The surface this nanobody covers is a largely helical patch of bacterial DNA-3-methyladenine glycosylase II, where leucines lie among charged side chains. All structures and outcomes here come from computation, and none has been measured.

Target sequence: MKDKILKFEKKEFHSICNQLFQKDRGLHSIFIKHGYPPFWSRKPNFETLVHIILEQQVSLASAKAALAKLKNKIGSVTAPKILLLSDIELRECYFSRQKTSYVRDLAKFVLSKRLLTIA

Starting nanobody: QVQLVESGGGLVQAGGSLRLSCAASRRISSFKLMAWFRQAPGKEREFVAKILIEYAITTYGDSVKGRFTISRDKGKNTVYLQMDSLKPEDTAVYYCAATKEPGTDVSPSAFDYWGQGTQVTVSS

Co-folded model of the target and the binder:
């Protein structure tokens, strides 16, 4: 299977966020804080959602370092690549257990949407 | 006790195709990753391909990308390696491997269970 960087159309991005919000109140709180003016200045792709998750409960500098560590490990940040990472590998990228759970749930959700369109 | 048994090896002309099978003595859904490795005479065991069983997410070694396809059939407890456009440098013993943890490490040490191997010989 070919690795792809997922991009979302603006309408599709809102639908994904709304469905995630129904599944997880923690993610709901995160994305409401960041889904308004500053969030709209960011590219609406999978990497942005991961970055927003990483920004929780830490400094922006710490989150940026974690994202950089992740990108050094896997290159492009995609749902398939996230699901291939072990607990240890994600911890080495400064992921907490909760952020690991959120990012895996996000990746599983995004992948299921792609599987419906990729046959 | 886990057993992995490879089959489908043999002699084939360059440009030809072979399909390897790896039958597991347990349900393959009990593993996270299954993989193919190969070892040519005098060389170290080389990563060929792996598959994350639950999602069918695949990874390939650079030398086989675009020519080989790993797949799985949960119902038959089998992982396959479809090898197309075979070259003499693909000549090796091919091994099936498995582990219960995901990860990006493609070294042999990342895999806990191994088959005995099946010979693939590609003639010019």
């Amino acid at each position: 299977m070919k690795d792809k960087i997922l991009k979302f159309e603006k309408k599709e991005f809102h639908s994904i966020c709304n469905q995630l919000f129904q599944k997880d109140r923690g993610l709901h709180s995160i994305f409401i804080k960041h889904g308004y003016p500053p969030f709209w200045s960011r590219k609406p792709n999978f990497e942005t959602l991961v970055h927003i998750i990483l920004e929780q409960q830490v400094s922006l500098a710490s989150a940026k370092a974690a994202l950089a560590k992740l990108k050094n490990k896997i290159g492009s940040v995609t749902a398939p690549k996230i699901l291939l990472l072990s607990d240890i590998e994600l911890r080495e990228c400064y992921f907490s257990r909760q952020k690991t759970s959120y990012v895996r749930d996000l990746a599983k959700f995004v992948l299921s949407k792609r599987l419906l369109t990729i046959a | 006790q886990v057993q992995l048994v490879e089959s489908g090896g043999g002699l084939v002309q360059a440009g030809g195709s072979l399909r390897l099978s790896c039958a597991a003595s347990r349900r393959i859904s009990s593993f996270k990753l299954m993989a193919w490795f190969r070892q040519a005479p005098g060389k170290e065991r080389e990563f060929v391909a792996k598959i994350l069983i639950e999602y069918a997410i695949t990874t390939y070694g650079d030398s086989v990308k675009g020519r080989f396809t790993i797949s799985r059939d949960k119902g038959k407890n089998t992982v396959y390696l479809q090898m197309d456009s075979l070259k003499p440098e693909d000549t090796a013993v091919y091994y099936c491997a498995a582990t219960k943890e995901p990860g990006t490490d493609v070294s042999p040490s990342a895999f806990d269970y191994w088959g005995q191997g099946t010979q693939v010989t590609v003639s010019s």

Residues are numbered sequentially along each chain, without an antibody numbering scheme. At the outset, the binder's CDR2 residues L52, Y55 and I57 cover target P80, L83, L84, K108 and L111. In CDR3, G103 forms a main-chain hydrogen bond with target L84, and T104 hydrogen-bonds to target E89. Each mutant is made from, and compared with, the parent sequence, meaning the best design so far.

With L33→E and L52→F, the predicted association with the target seems to deteriorate sharply. In the parent, CDR1 residue L33 grazes target L84, and L52 rests against target L83 and L84. The mutant cannot be placed with confidence. Either a charge beside the leucines or a bulkier ring could be responsible.

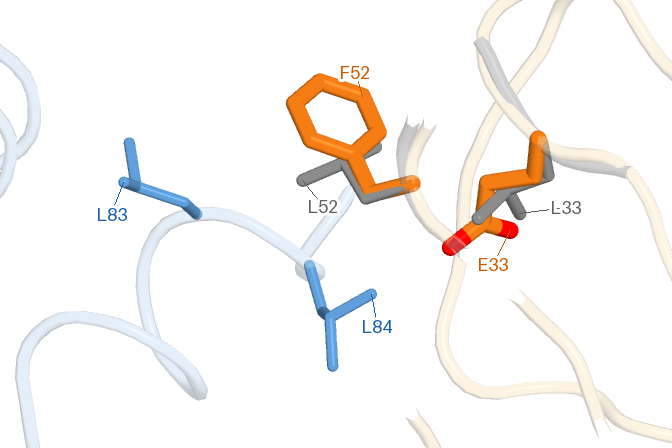
L52→F and L33→E near target L83 and L84, overlaid on the parent pose, with old side chains gray, new ones orange and target residues blue. In every panel, a dashed line is a polar contact in that particular model; the text counts only contacts that most of the models share.

Entry for the G103→L, T104→I mutant. Predicted verdict: a greatly impaired binder. These CDR3 positions supply the hydrogen bonds to target L84 and E89, and no reliable pose remains. Leucine may crowd the backbone pairing, while isoleucine lacks threonine's hydroxyl; their effects cannot be separated here.

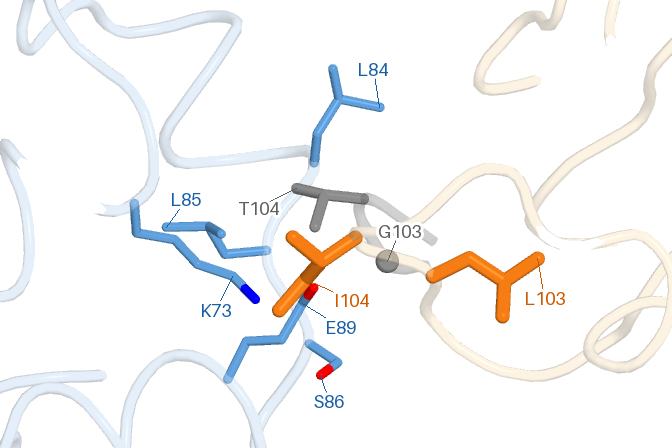
T104→I and G103→L overlaid on the parent pose, with target K73, L84, L85, S86 and E89.

Binding-wise, the I57→F mutant is predicted to be severely impaired. I57 nestles among target P80, L83, L84 and L111, and with phenylalanine the model finds no convincing arrangement. Both side chains are hydrophobic, so the likely issue is shape: a broad, rigid ring may not fit where a compact, branched group does.

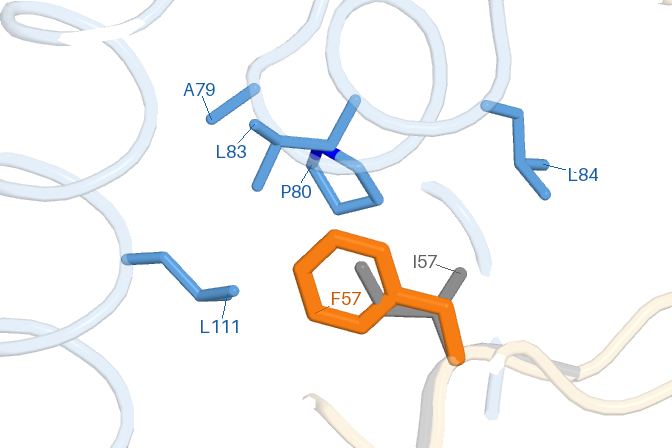
I57→F overlaid on the parent pose, with target P80, L83, L84 and L111.

With L52→E and T58→A, the modelled association seems to hold. E52 still leans on target L84 but gives up L83, A58 loses threonine's faint contact with target M1, and binder I57 slips from target L111. Position 52 apparently need not be hydrophobic, perhaps because glutamate can lay its methylenes on the leucine and point its charge away. The parent sequence stays.

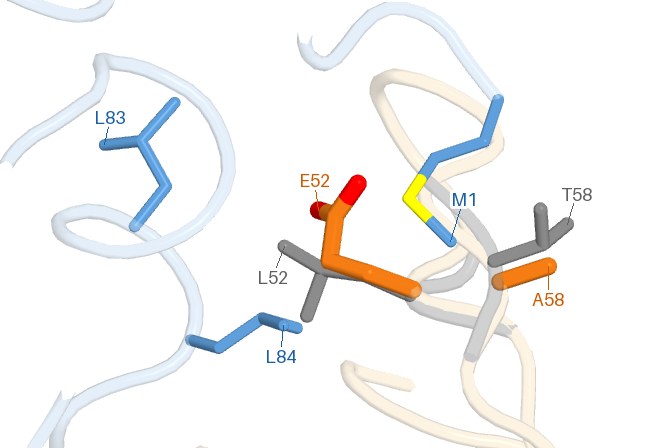
L52→E and T58→A, with target M1, L83 and L84.

Entry for the G103→P mutant. Computed verdict: a much weaker binder. The glycine backbone pairs with that of target L84, and this mutation alone leaves the pose uncertain. Proline has no amide hydrogen and restricts the backbone angles, either of which could disrupt that pairing.

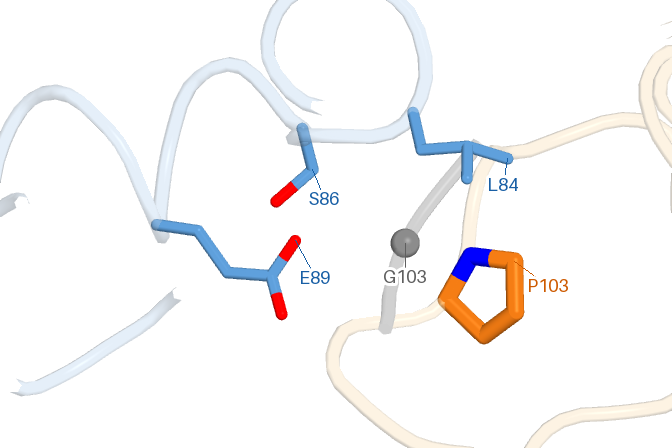
G103→P overlaid on the parent pose, with target L84, S86 and E89.

Binding-wise, the G103→R, T104→A mutant is expected to be far poorer. The parent's hydrogen bonds to target L84 and E89 give way to an unresolved interface. Arginine could in principle pair with target E89, but any such benefit seems outweighed by its bulk, by the loss of threonine's side-chain contacts, or by both.

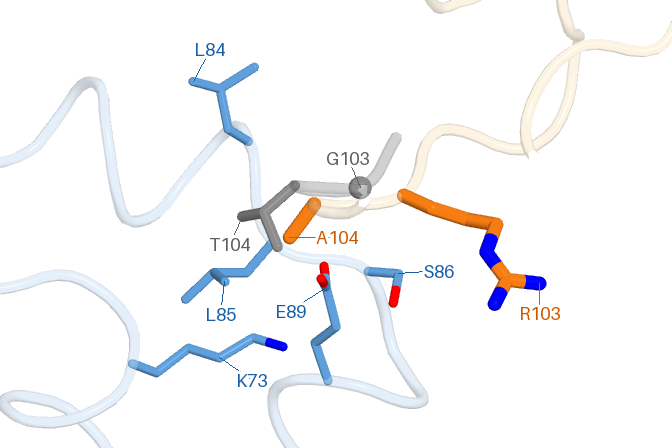
T104→A and G103→R overlaid on the parent pose, with target K73, L84, L85, S86 and E89.

With A56→G and S109→D, the predicted association appears to stay level. Neither A56 in CDR2 nor S109 in CDR3 engages the target consistently. Afterwards G56 just brushes target M1, D109 remains out of contact, and binder I57 lets go of target L111. Both positions seem peripheral, and neither mutation is kept.

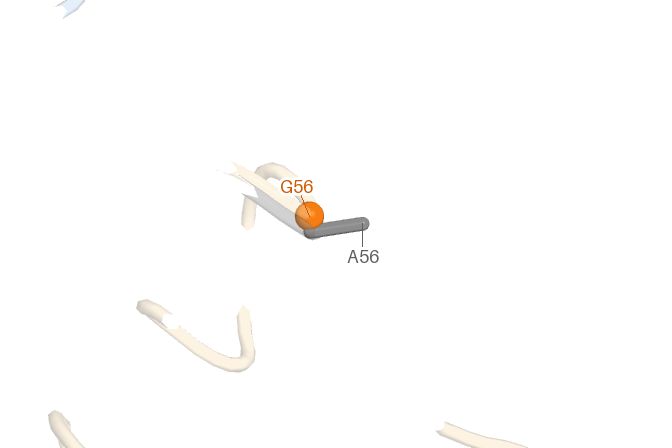
A56→G, with no target residue near enough to be drawn.

Entry for the T59→H mutant. Predicted verdict: an equivalent binder. At this CDR2 position, histidine skims target L84 just as threonine does. Around it, binder K50 and T104 settle onto that leucine while L52 and I57 withdraw from it, and I57 also leaves target L111. The gains and losses may simply cancel, and T59 stays.

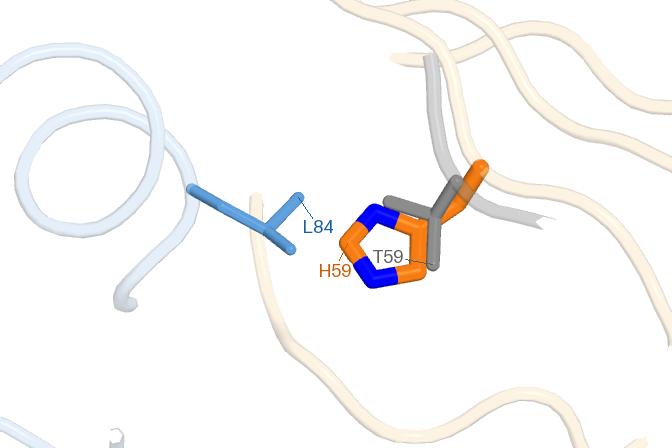
T59→H beside target L84.

Binding-wise, the I57→P, T104→Y mutant is modelled as heavily impaired. It alters both the hydrophobic contact around target P80 and L83 and the polar contact with target E89, and yields no trustworthy complex. Proline could distort CDR2 enough to account for this, so the result says little about tyrosine at 104.

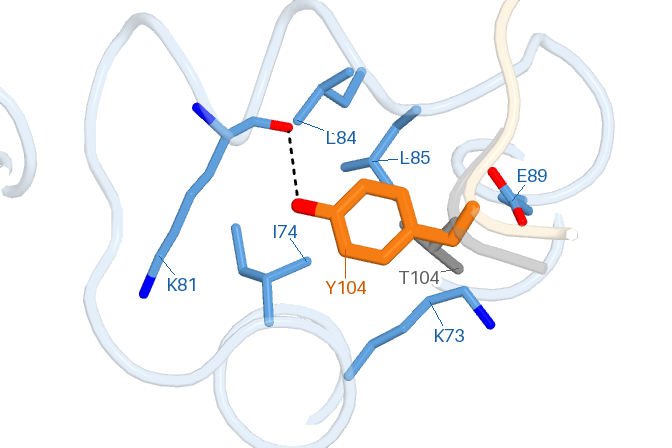
T104→Y, with target K73, I74, K81, L84, L85 and E89.

With I57→K and P102→Y, the computed association seems to fall off steeply. I57 normally sits in a nonpolar cluster, and CDR3 residue P102 lightly meets the target from L83 to S86. The mutant has no well-defined placement. Lysine would bring charge among the leucines, and tyrosine may reshape the loop just ahead of G103; either could be costly.

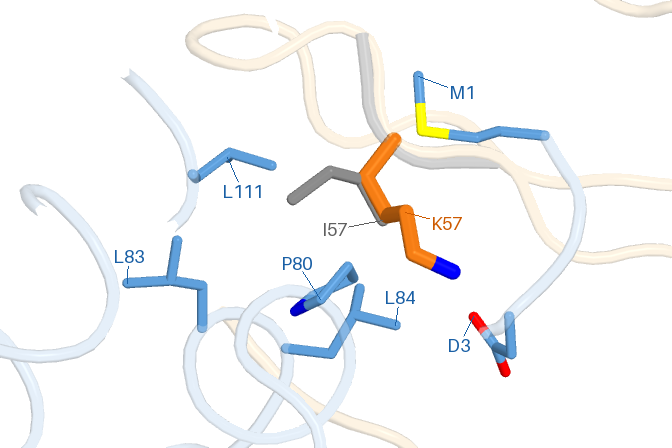
I57→K overlaid on the parent pose, with target residues including P80, L83, L84 and L111.

Entry for the Y55→R, T104→V mutant. Expected verdict: a far weaker binder. Y55 lies against target L83, K108 and L111, T104 bonds to target E89, and the mutant's position on the target is unclear. Arginine may be repelled by target K108, while valine keeps threonine's shape without its hydroxyl. The blame cannot be assigned to one alone.

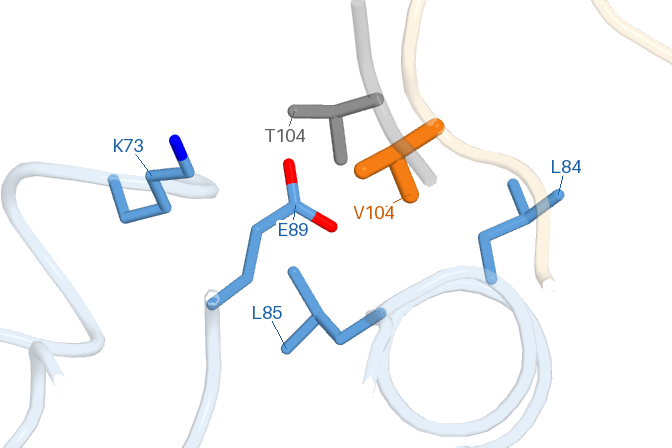
T104→V overlaid on the parent pose, with target K73, L84, L85 and E89.

Binding-wise, the L33→D, G103→E mutant is predicted to be badly impaired. Both original residues meet target L84, L33 marginally and G103 through its backbone, and no dependable pose survives. Carboxylates are plausibly unwelcome next to that leucine, and E103 could also approach the like charge of target E89.

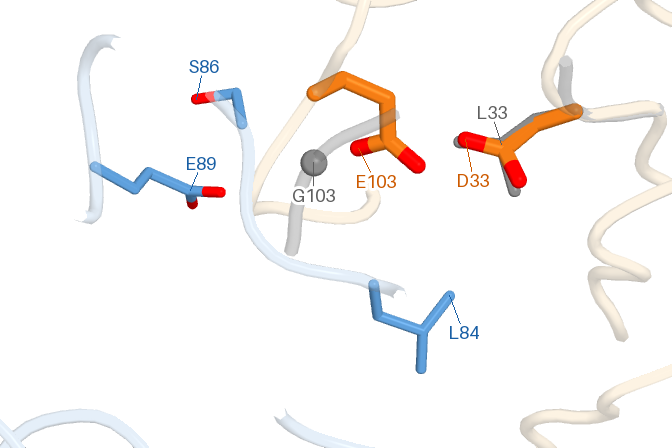
G103→E and L33→D overlaid on the parent pose, with target L84, S86 and E89.

With K50→V and G103→M, the modelled association seems to worsen drastically. CDR2 residue K50 has only a glancing contact with target L84, whereas G103 is hydrogen-bonded to it. The mutant fails to dock convincingly. Loss of glycine is the likelier cause, as every replacement so far accompanies the same collapse, though V50 may contribute.

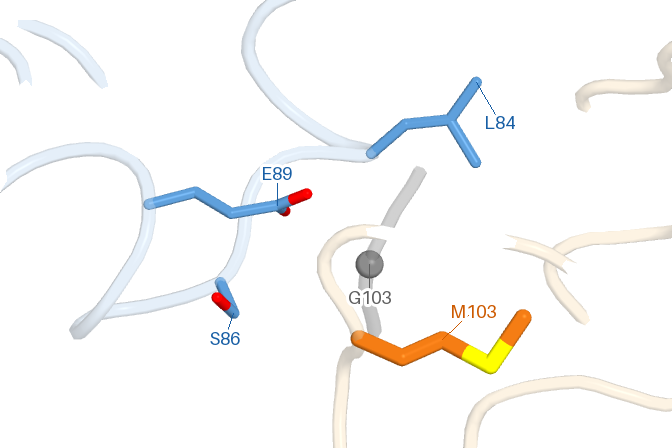
G103→M overlaid on the parent pose, with target L84, S86 and E89.

Entry for the A56→L mutant. Computed verdict: a comparable binder. Like alanine, leucine makes no lasting contact with the target. Added hydrophobic surface presumably earns nothing when it has no partner, and the parent sequence remains the starting design.

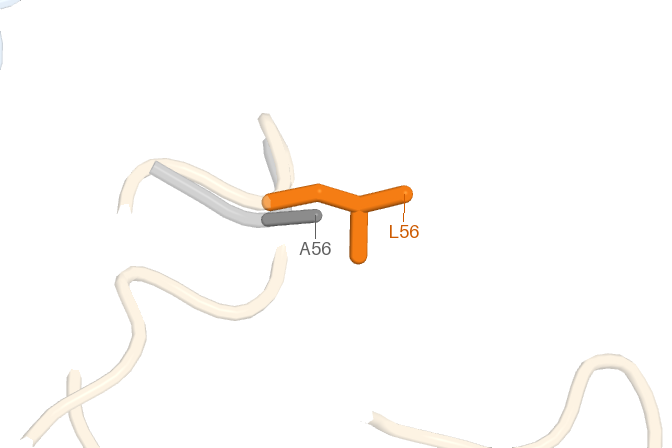
A56→L, with no target residue within drawing range.

Binding-wise, the T104→W mutant is predicted to be greatly improved. Threonine engages only target E89, but tryptophan spreads across target K73, I74, K81, L84 and L85, and its side chain hydrogen-bonds to the K73 backbone. Its main chain bonds to target L84 and still reaches E89, as the backbone of binder D105 now does too. The indole appears to fill a site, lined by aliphatic residues and lysine stems, that threonine leaves vacant. That evidently outweighs the lost hydroxyl and some loosening in CDR2, where L52 leaves target L84 and I57 leaves target L111. This mutant becomes the parent sequence.

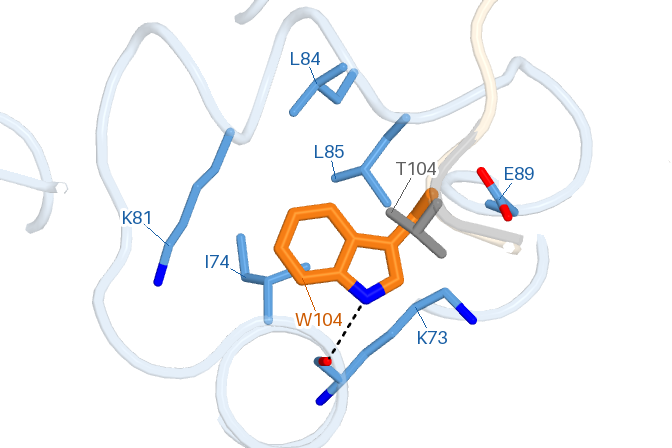
T104→W, with target K73, I74, K81, L84, L85 and E89.

With G103→W, the predicted association seems to deteriorate severely. Glycine's main-chain bond to target L84 is replaced by an interface the model cannot settle, even with W104 present. Bulk that suits 104 is not tolerated one residue earlier, probably because the close backbone approach needs glycine's small size or its unusual backbone angles.

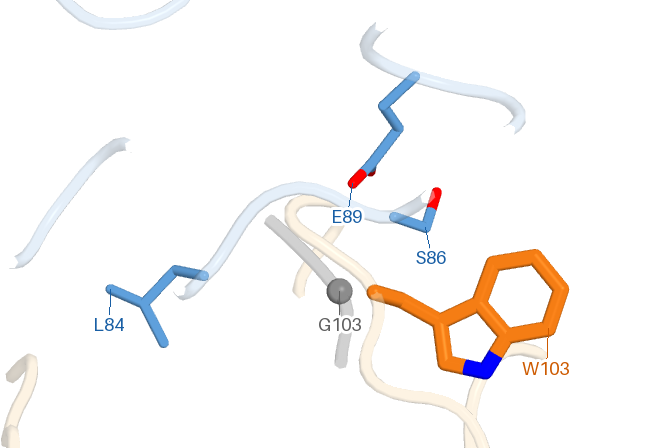
G103→W overlaid on the parent pose, with target L84, S86 and E89.

Entry for the T59→H, P102→G mutant. Predicted verdict: a strongly impaired binder. H59, like threonine, only grazes target L84. P102 lies snugly on target L84 and L85 in this parent, while G102 merely skirts L84 and S86. The hydrogen bonds from binder G103 to target L84 and from W104 to target K73 also disappear. Since T59→H alone is neutral in the starting design, suspicion falls on P102→G, which removes both a packing surface and a brace for the loop.

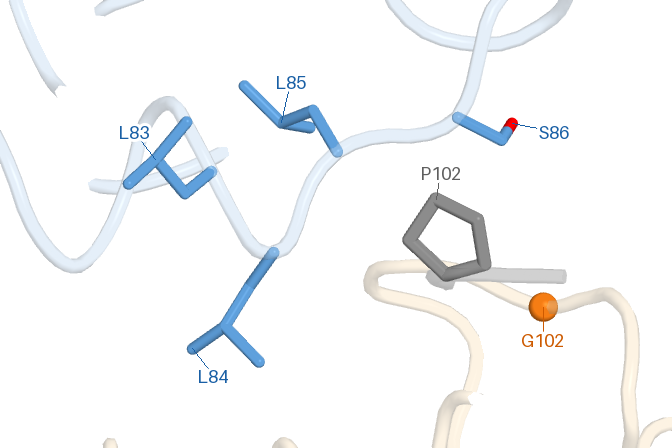
P102→G, with target L83, L84, L85 and S86.

Binding-wise, the Y55→F, T59→V mutant is expected to be improved. F55 keeps tyrosine's contacts with target L83 and K108 and adds L111, which Y55 no longer covers in this parent. V59 turns a faint touch on target L84 into real packing. Each mutation removes a hydroxyl near target leucines, which plausibly suits this surface, though neither is tested alone. The gain comes despite binder K32 drawing close to the like-charged target K108, and despite W104 losing its hydrogen bond to target K73. Both mutations are carried forward.

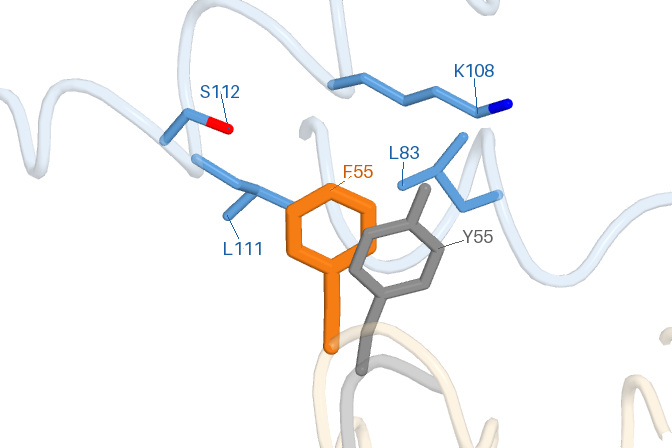
Y55→F, with target L83, K108, L111 and S112.

The best design overall carries Y55→F, T59→V and T104→W. It has a confidently modelled interface and is predicted to bind far better than the starting nanobody.

Final nanobody: QVQLVESGGGLVQAGGSLRLSCAASRRISSFKLMAWFRQAPGKEREFVAKILIEFAITVYGDSVKGRFTISRDKGKNTVYLQMDSLKPEDTAVYYCAATKEPGWDVSPSAFDYWGQGTQVTVSS

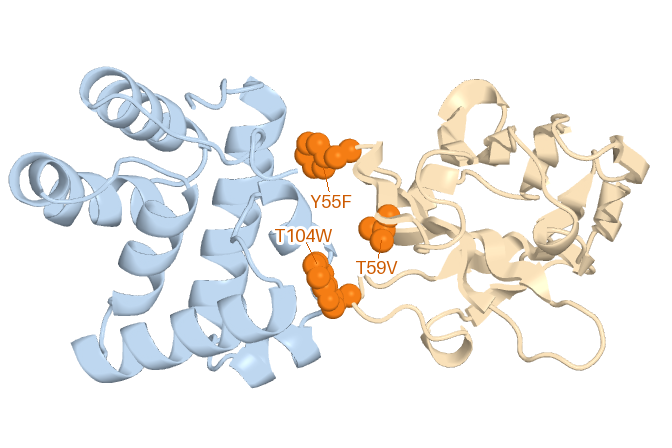
The whole final complex, with the target pale blue, the binder pale orange and the side chains that differ from the start as orange spheres.

The predictions favor a binder that surrounds target L83 and L84 with well-fitted nonpolar side chains and pairs its CDR3 backbone with L84. In that loop they favor proline at 102, glycine at 103 and tryptophan at 104, reaching toward target K73, I74, K81 and L85. The tryptophan's packing seems to matter more than its bond to K73, and main-chain hydrogen bonds appear enough to satisfy target E89. In CDR2 they favor compact isoleucine at 57, together with phenylalanine at 55 against target L83, K108 and L111 and valine at 59 against L84. Binder positions 56, 58 and 109 look permissive, and 52 accepts glutamate, all without gain.

The clearest things to avoid are replacing G103, putting an aromatic ring at 57 and, probably, loosening the loop at 102. Charge at 33, 55 or 57 and proline at 57 are also suspect, although each appears only alongside another mutation.